# A minibinder for a Flavobacterium 4'-phosphopantetheinyl transferase

The target was a Flavobacterium protein of the 4'-phosphopantetheinyl transferase superfamily, possibly a single domain of it.

Target sequence: MMIVINYINIDLIDDYKKLIPNVPEFIQKQINSYVKENDQKRCLFGKLVLRKLLMESGYSKRVLDEIKIDENNRPYINQDIDFNISHSGNYVICAVSIQSRIGIDIEEIKNIDVNEIKEIVFNDEDDKRFKNTQTPLEFFYETWTLKEAALKADGKGLMIPLKDIEIYNEKLLCCNQLWSFEKLNINESYSAYVVYNGNHIVSMNEINIYSII

Starting binder, 74 residues: MSFSFSFFNKKIVVLLRLYKIAKENGDEEEMKELDEELKEILKNPLEDFDHFEVRLVRRALLVLVGKKEYYDWD

The site on the target included a hydrophobic patch (I117, I120, F140, W144), an acidic cluster (D105, E107, E148) and loops around Y34, N72 and L158. All structures and binding effects described here were computed, and none was measured. Each variant was made from, and compared with, the best design so far, called the parent sequence.

## The terminal loops

The first variant combined F3Q and K68L and, by the model's reckoning, was a weaker binder than the parent sequence. Binder F3 had rested against target I120, while binder K68 had touched target N72 and hydrogen-bonded to the backbone of target E71. The variant could not be placed reliably on the target. Glutamine is less hydrophobic than phenylalanine, and leucine's side chain cannot hydrogen-bond, but neither edit could be singled out.

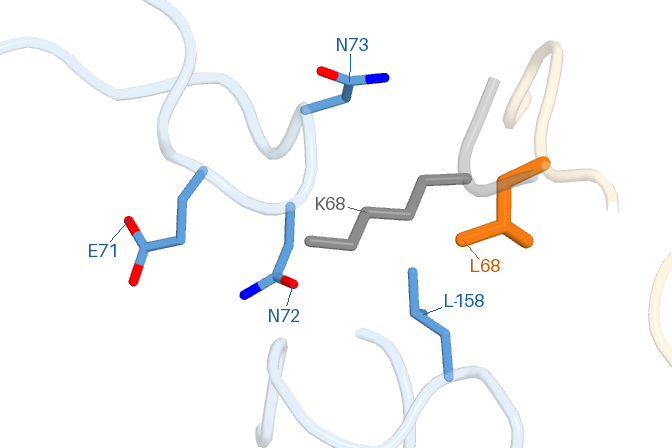
K68L near target E71, N72, N73 and L158, overlaid on the earlier pose, with the old side chain gray, the new one orange and target residues blue. The close-ups each come from a single predicted structure, whose polar contacts are dashed; some don't hold up in repeat predictions, and the text doesn't count them.

With F3W alone, the predicted result was a variant that bound about as well as the parent sequence. Tryptophan lay against target I120 just as phenylalanine had, and binder H51 gained a hydrogen bond to the backbone of target H87. The larger ring apparently offered no advantage, and F3 stayed.

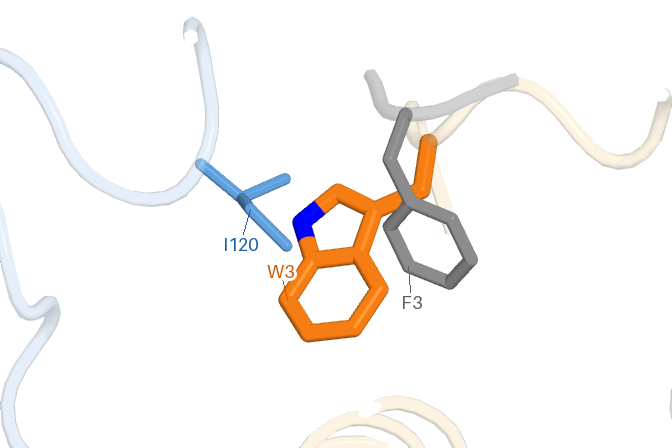
F3W beside target I120.

## Helix 3 and the loops on either side

The edit L56N modified helix 3, and predicted affinity fell sharply. Binder L56 had been nestled against target I117 and W144, and with asparagine no dependable pose emerged. A polar amide probably suited this surface poorly, since it would give up water without finding good hydrogen-bonding partners.

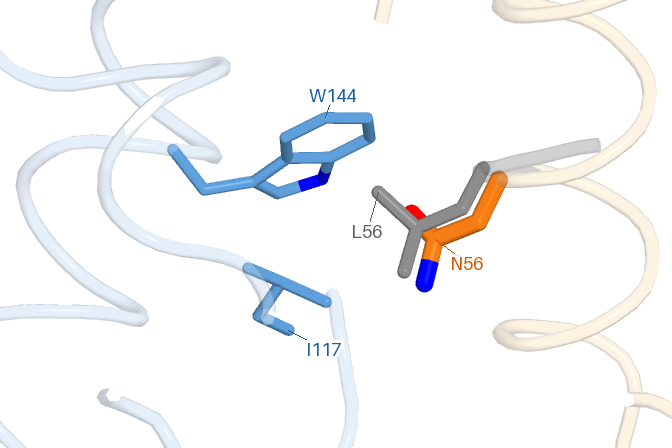
L56N near target I117 and W144, overlaid on the earlier pose.

The variant carrying K68R and Y71W was computed to be a far weaker binder than the parent sequence. Binder K68 had contacted the target's E71–N72 loop, and binder Y71 had hydrogen-bonded to target E148 while lying against K152 and L158. The new arrangement was uncertain. Arginine kept the positive charge, whereas tryptophan added bulk and removed the hydroxyl, but their effects could not be separated.

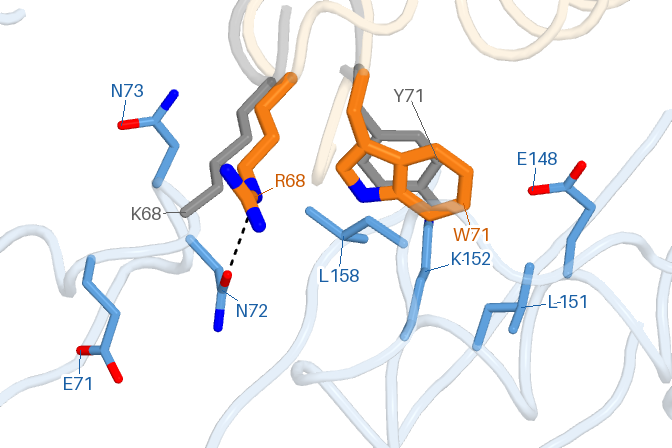
Y71W and K68R with target E71, N72, E148, K152 and L158.

For N44Y, the forecast was much worse binding. Binder N44, in the loop after helix 2, had hydrogen-bonded to the backbone of target S33 and V35 and touched Y34 and V35. The model found no convincing placement for the variant. A compact amide can approach a backbone closely, and a tyrosine ring probably could not reproduce that geometry.

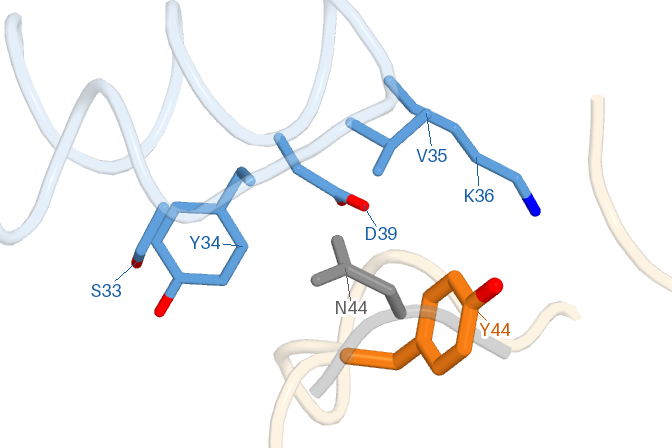
N44Y near target S33, Y34, V35 and K36, overlaid on the earlier pose.

When H51Y and D74G were introduced together, modelled affinity dropped steeply. Binder H51 had touched target S88 and hydrogen-bonded to E107, while binder D74 had formed a salt bridge with target K47 and rested on I85. The variant's position on the target was unresolved. Glycine removed the charged side chain and tyrosine needed more room than histidine, so either edit could have been responsible.

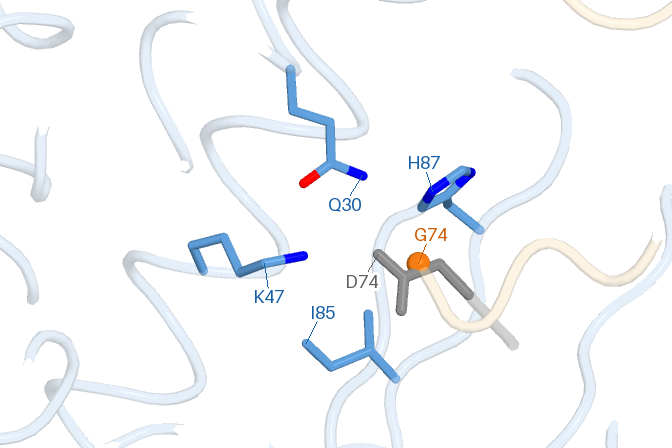
D74G with target Q30, K47, I85 and H87.

In the model, the Y71K variant was a much weaker binder than the parent sequence. No reliable pose replaced the one in which binder Y71 had touched target E148, K152 and L158. Lysine might have seemed a natural partner for the acidic E148, but it lacked the ring and risked repulsion from target K152. The position seemed to need tyrosine's combination of a flat surface and a hydroxyl.

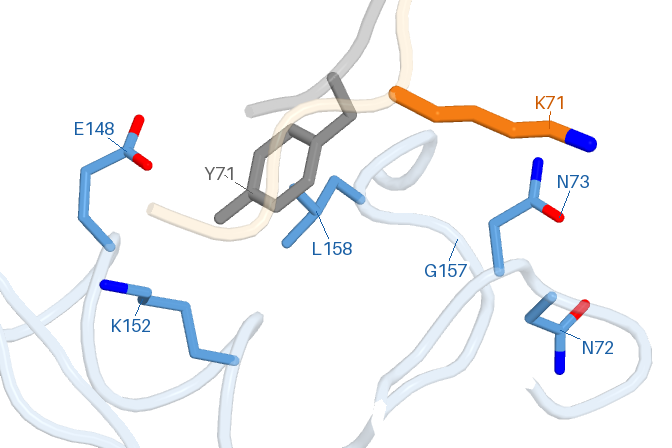
Y71K with target N72, E148, K152 and L158.

## The chain ends and helix 3

S2D and D74E together gave a variant predicted to bind the target better. Binder S2 had hydrogen-bonded to target E119, whereas aspartate made no lasting contact. At the other end, binder E74 preserved the contacts with target K47 and I85, and also lay against target H87, with a hydrogen bond between their backbones. Binder W73 gained contact with target N72, while binder Y71 lost contact with target K152.

The longer glutamate may have let the terminus settle beside H87 while still reaching K47, although its effect was not isolated. Both edits entered the parent sequence.

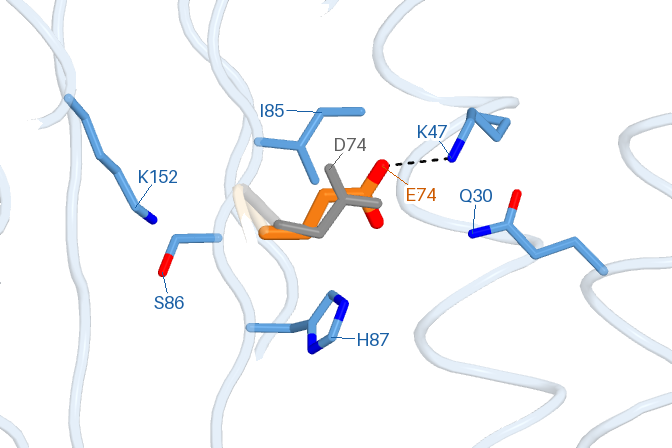
D74E with target K47, I85, S86 and H87.

The binder was next altered by S4P and R59N, and its computed affinity fell a long way. Binder S4 had made no persistent target contact. Binder R59, in helix 3, had formed a salt bridge with target E148, hydrogen-bonded to the backbone of L158 and leaned on L162. The variant could not be docked with confidence. Losing arginine's charge and reach was a plausible cause, though proline could also have distorted the N-terminal loop.

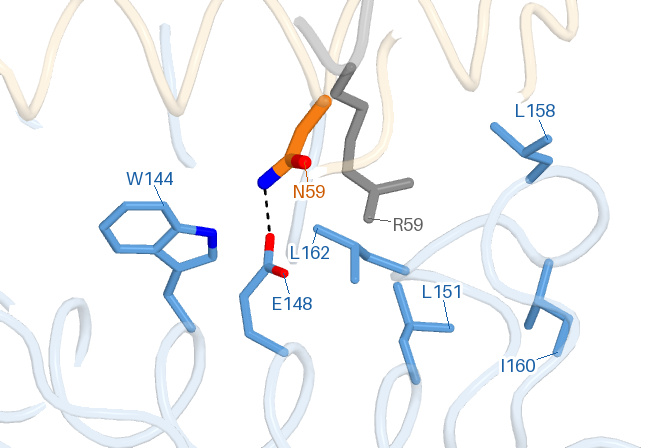
R59N with target W144, E148, L158, I160 and L162.

## Helix 2 and the hydrophobic patch

By the model's estimate, the K43H variant was a stronger binder than the parent sequence. Binder K43, in helix 2, had hydrogen-bonded to target S33 and lain against S33 and Y34. Histidine retained these contacts and added a hydrogen bond to the S33 backbone, while binder Y71 regained contact with target K152. A rigid ring with polar nitrogens probably suited this spot by combining packing with hydrogen bonding. K43H was carried forward.

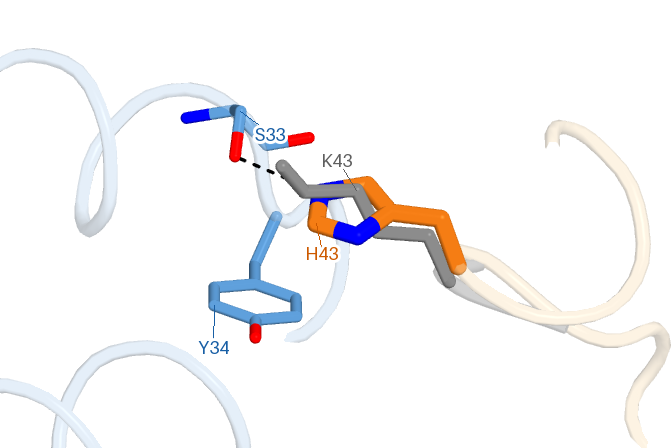
K43H beside target S33 and Y34.

For F52L with K68P, the prediction was tighter binding. Binder F52, in helix 3, had touched target E107, I112, I117, F140, Y141 and W144, whereas leucine touched only the aromatic residues among them. Binder P68 stayed against target N72 but lost the hydrogen bond that lysine had been making to it. Elsewhere, binder F5 and the backbone of binder S6 engaged target E116, and binder H51 settled against target E107.

The smaller leucine may have let its neighbours fit more closely, or proline may have stiffened the C-terminal loop. Neither was tested alone, and both joined the parent sequence.

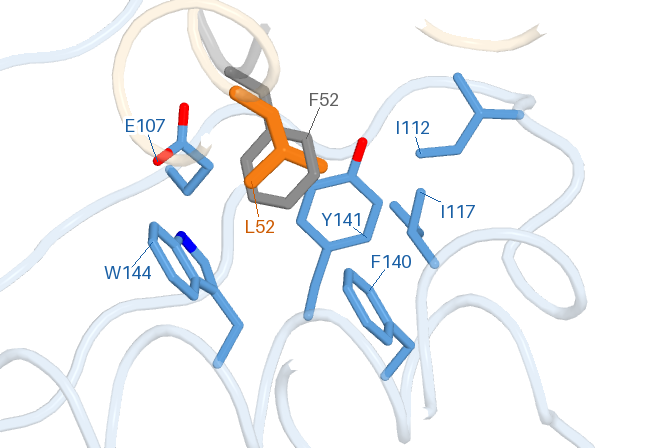
F52L with target E107, I112, I117, F140, Y141 and W144.

The pair H43L and N44M lowered predicted affinity greatly. Binder H43 and N44 had gripped the target's S33–V35 stretch through hydrogen bonds and packing, and the variant had no trustworthy pose. Neither new side chain could donate a hydrogen bond. The result agreed with N44Y in suggesting that hydrophobic bulk was a poor substitute here, though it did not apportion the loss.

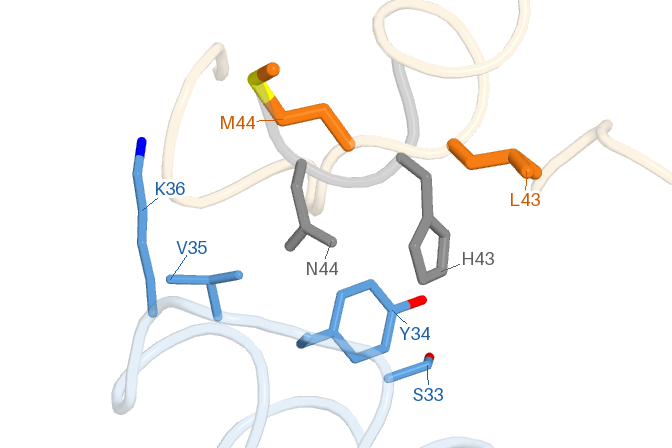
N44M and H43L near target S33, Y34, V35 and K36, overlaid on the earlier pose.

## Helices 2 and 3 and their neighbouring loops

The variant with E47D and L56A was, as modelled, a weaker binder than the parent sequence. Binder E47 had only grazed target K36, and aspartate formed a salt bridge with it. Binder L56 had covered target I117, I120 and W144, but alanine reached only I117. Binder D50 and L52 gained contact with target I112, while binder F7 lost its hold on target I112 and E116. The new salt bridge apparently did not make up for the thinner hydrophobic packing.

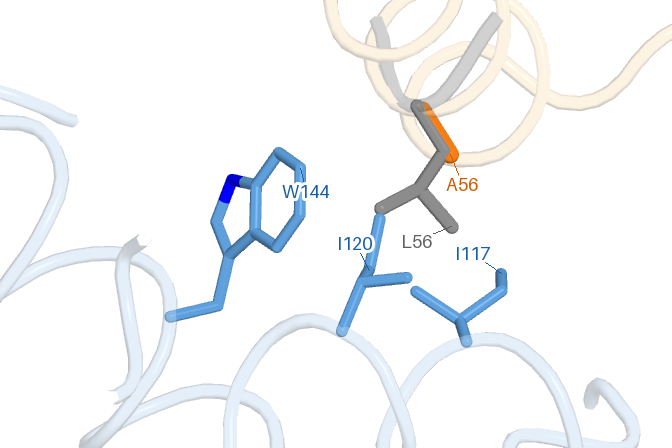
L56A with target I117, I120 and W144.

With H43S, the expectation was far poorer binding. Serine lost histidine's hydrogen bonds to target S33 and only brushed Y34. Binder N44 also lost contact with target Y34, and binder F5 and S6 loosened their hold on target E116. Polarity alone seemed insufficient at position 43, since serine lacked the reach and surface of either lysine or histidine.

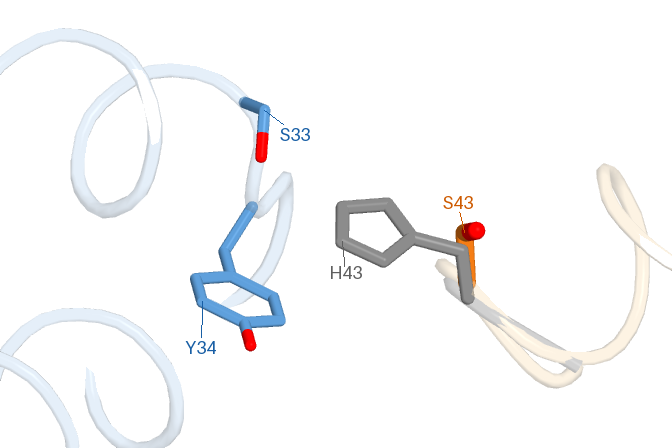
H43S beside target S33 and Y34.

R59K and Y71K were then combined, and calculated affinity declined markedly. Binder K59 kept the salt bridge to target E148 and touched W144 and L162, but lost arginine's hydrogen bonds to the backbone of L158 and I160. Binder K71 stayed against target L158 but exchanged E148 and K152 for a hydrogen bond to N72. Binder W73 also lost its backbone hydrogen bond to target K152. Because Y71K alone had been very damaging in an earlier parent sequence, the cost of R59K remained uncertain.

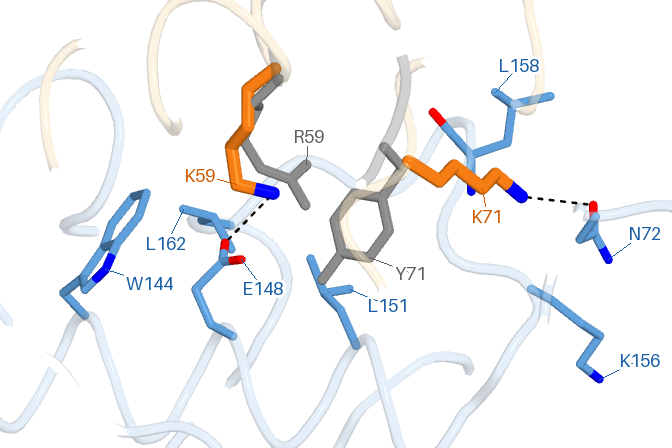
R59K and Y71K with target N72, W144, E148, L158 and L162.

On its own, L56A made a variant that the model judged a weaker binder than the parent sequence. Alanine again kept target I117 but lost I120 and W144, with the same shifts at binder F7, D50 and L52. This showed that L56A could account for the decline seen when it accompanied E47D. Together with L56N, it suggested that the position needed both bulk and hydrophobicity.

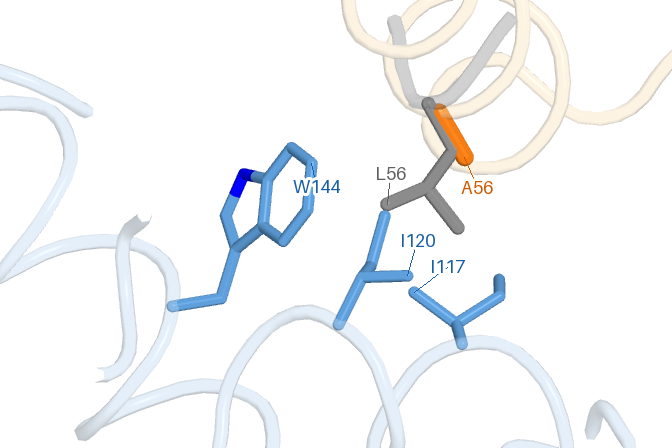
L56A, as a single edit, with target I117, I120 and W144.

## The interface as a whole

The best design carried S2D, K43H, F52L, K68P and D74E. It was predicted to bind far better than the starting design, and its interface was modelled with confidence.

Final sequence: MDFSFSFFNKKIVVLLRLYKIAKENGDEEEMKELDEELKEILHNPLEDFDHLEVRLVRRALLVLVGKPEYYDWE

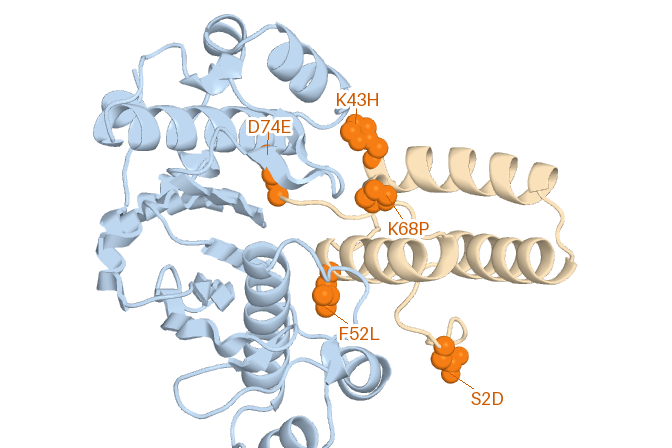
The final complex, with the target pale blue, the binder pale orange and the side chains that differ from the start shown as orange spheres.

The predictions favored a sizeable hydrophobic side chain at binder position 56, with leucine covering target I117, I120 and W144. Leucine also served at binder position 52, against the target's aromatic residues. At the target's S33–V35 stretch, they favored histidine at binder position 43 and asparagine at 44, both able to hydrogen-bond to the backbone.

Facing the target's acidic cluster, the best design kept binder H51, R55 and R59, though none was tested alone. In the binder's C-terminal loop, the predictions favored tyrosine at 71 for target E148 and L158, and an acidic residue at 74 for target K47. Proline was accepted at binder position 68, and binder W73 packed extensively but was never varied.

The clearest changes to avoid in the binder were a small or polar residue at 56, serine at 43, tyrosine at 44 and lysine at 71. Overall, the predictions favored side chains whose shape and reach matched the target, and a retained or added salt bridge did not by itself make a better design.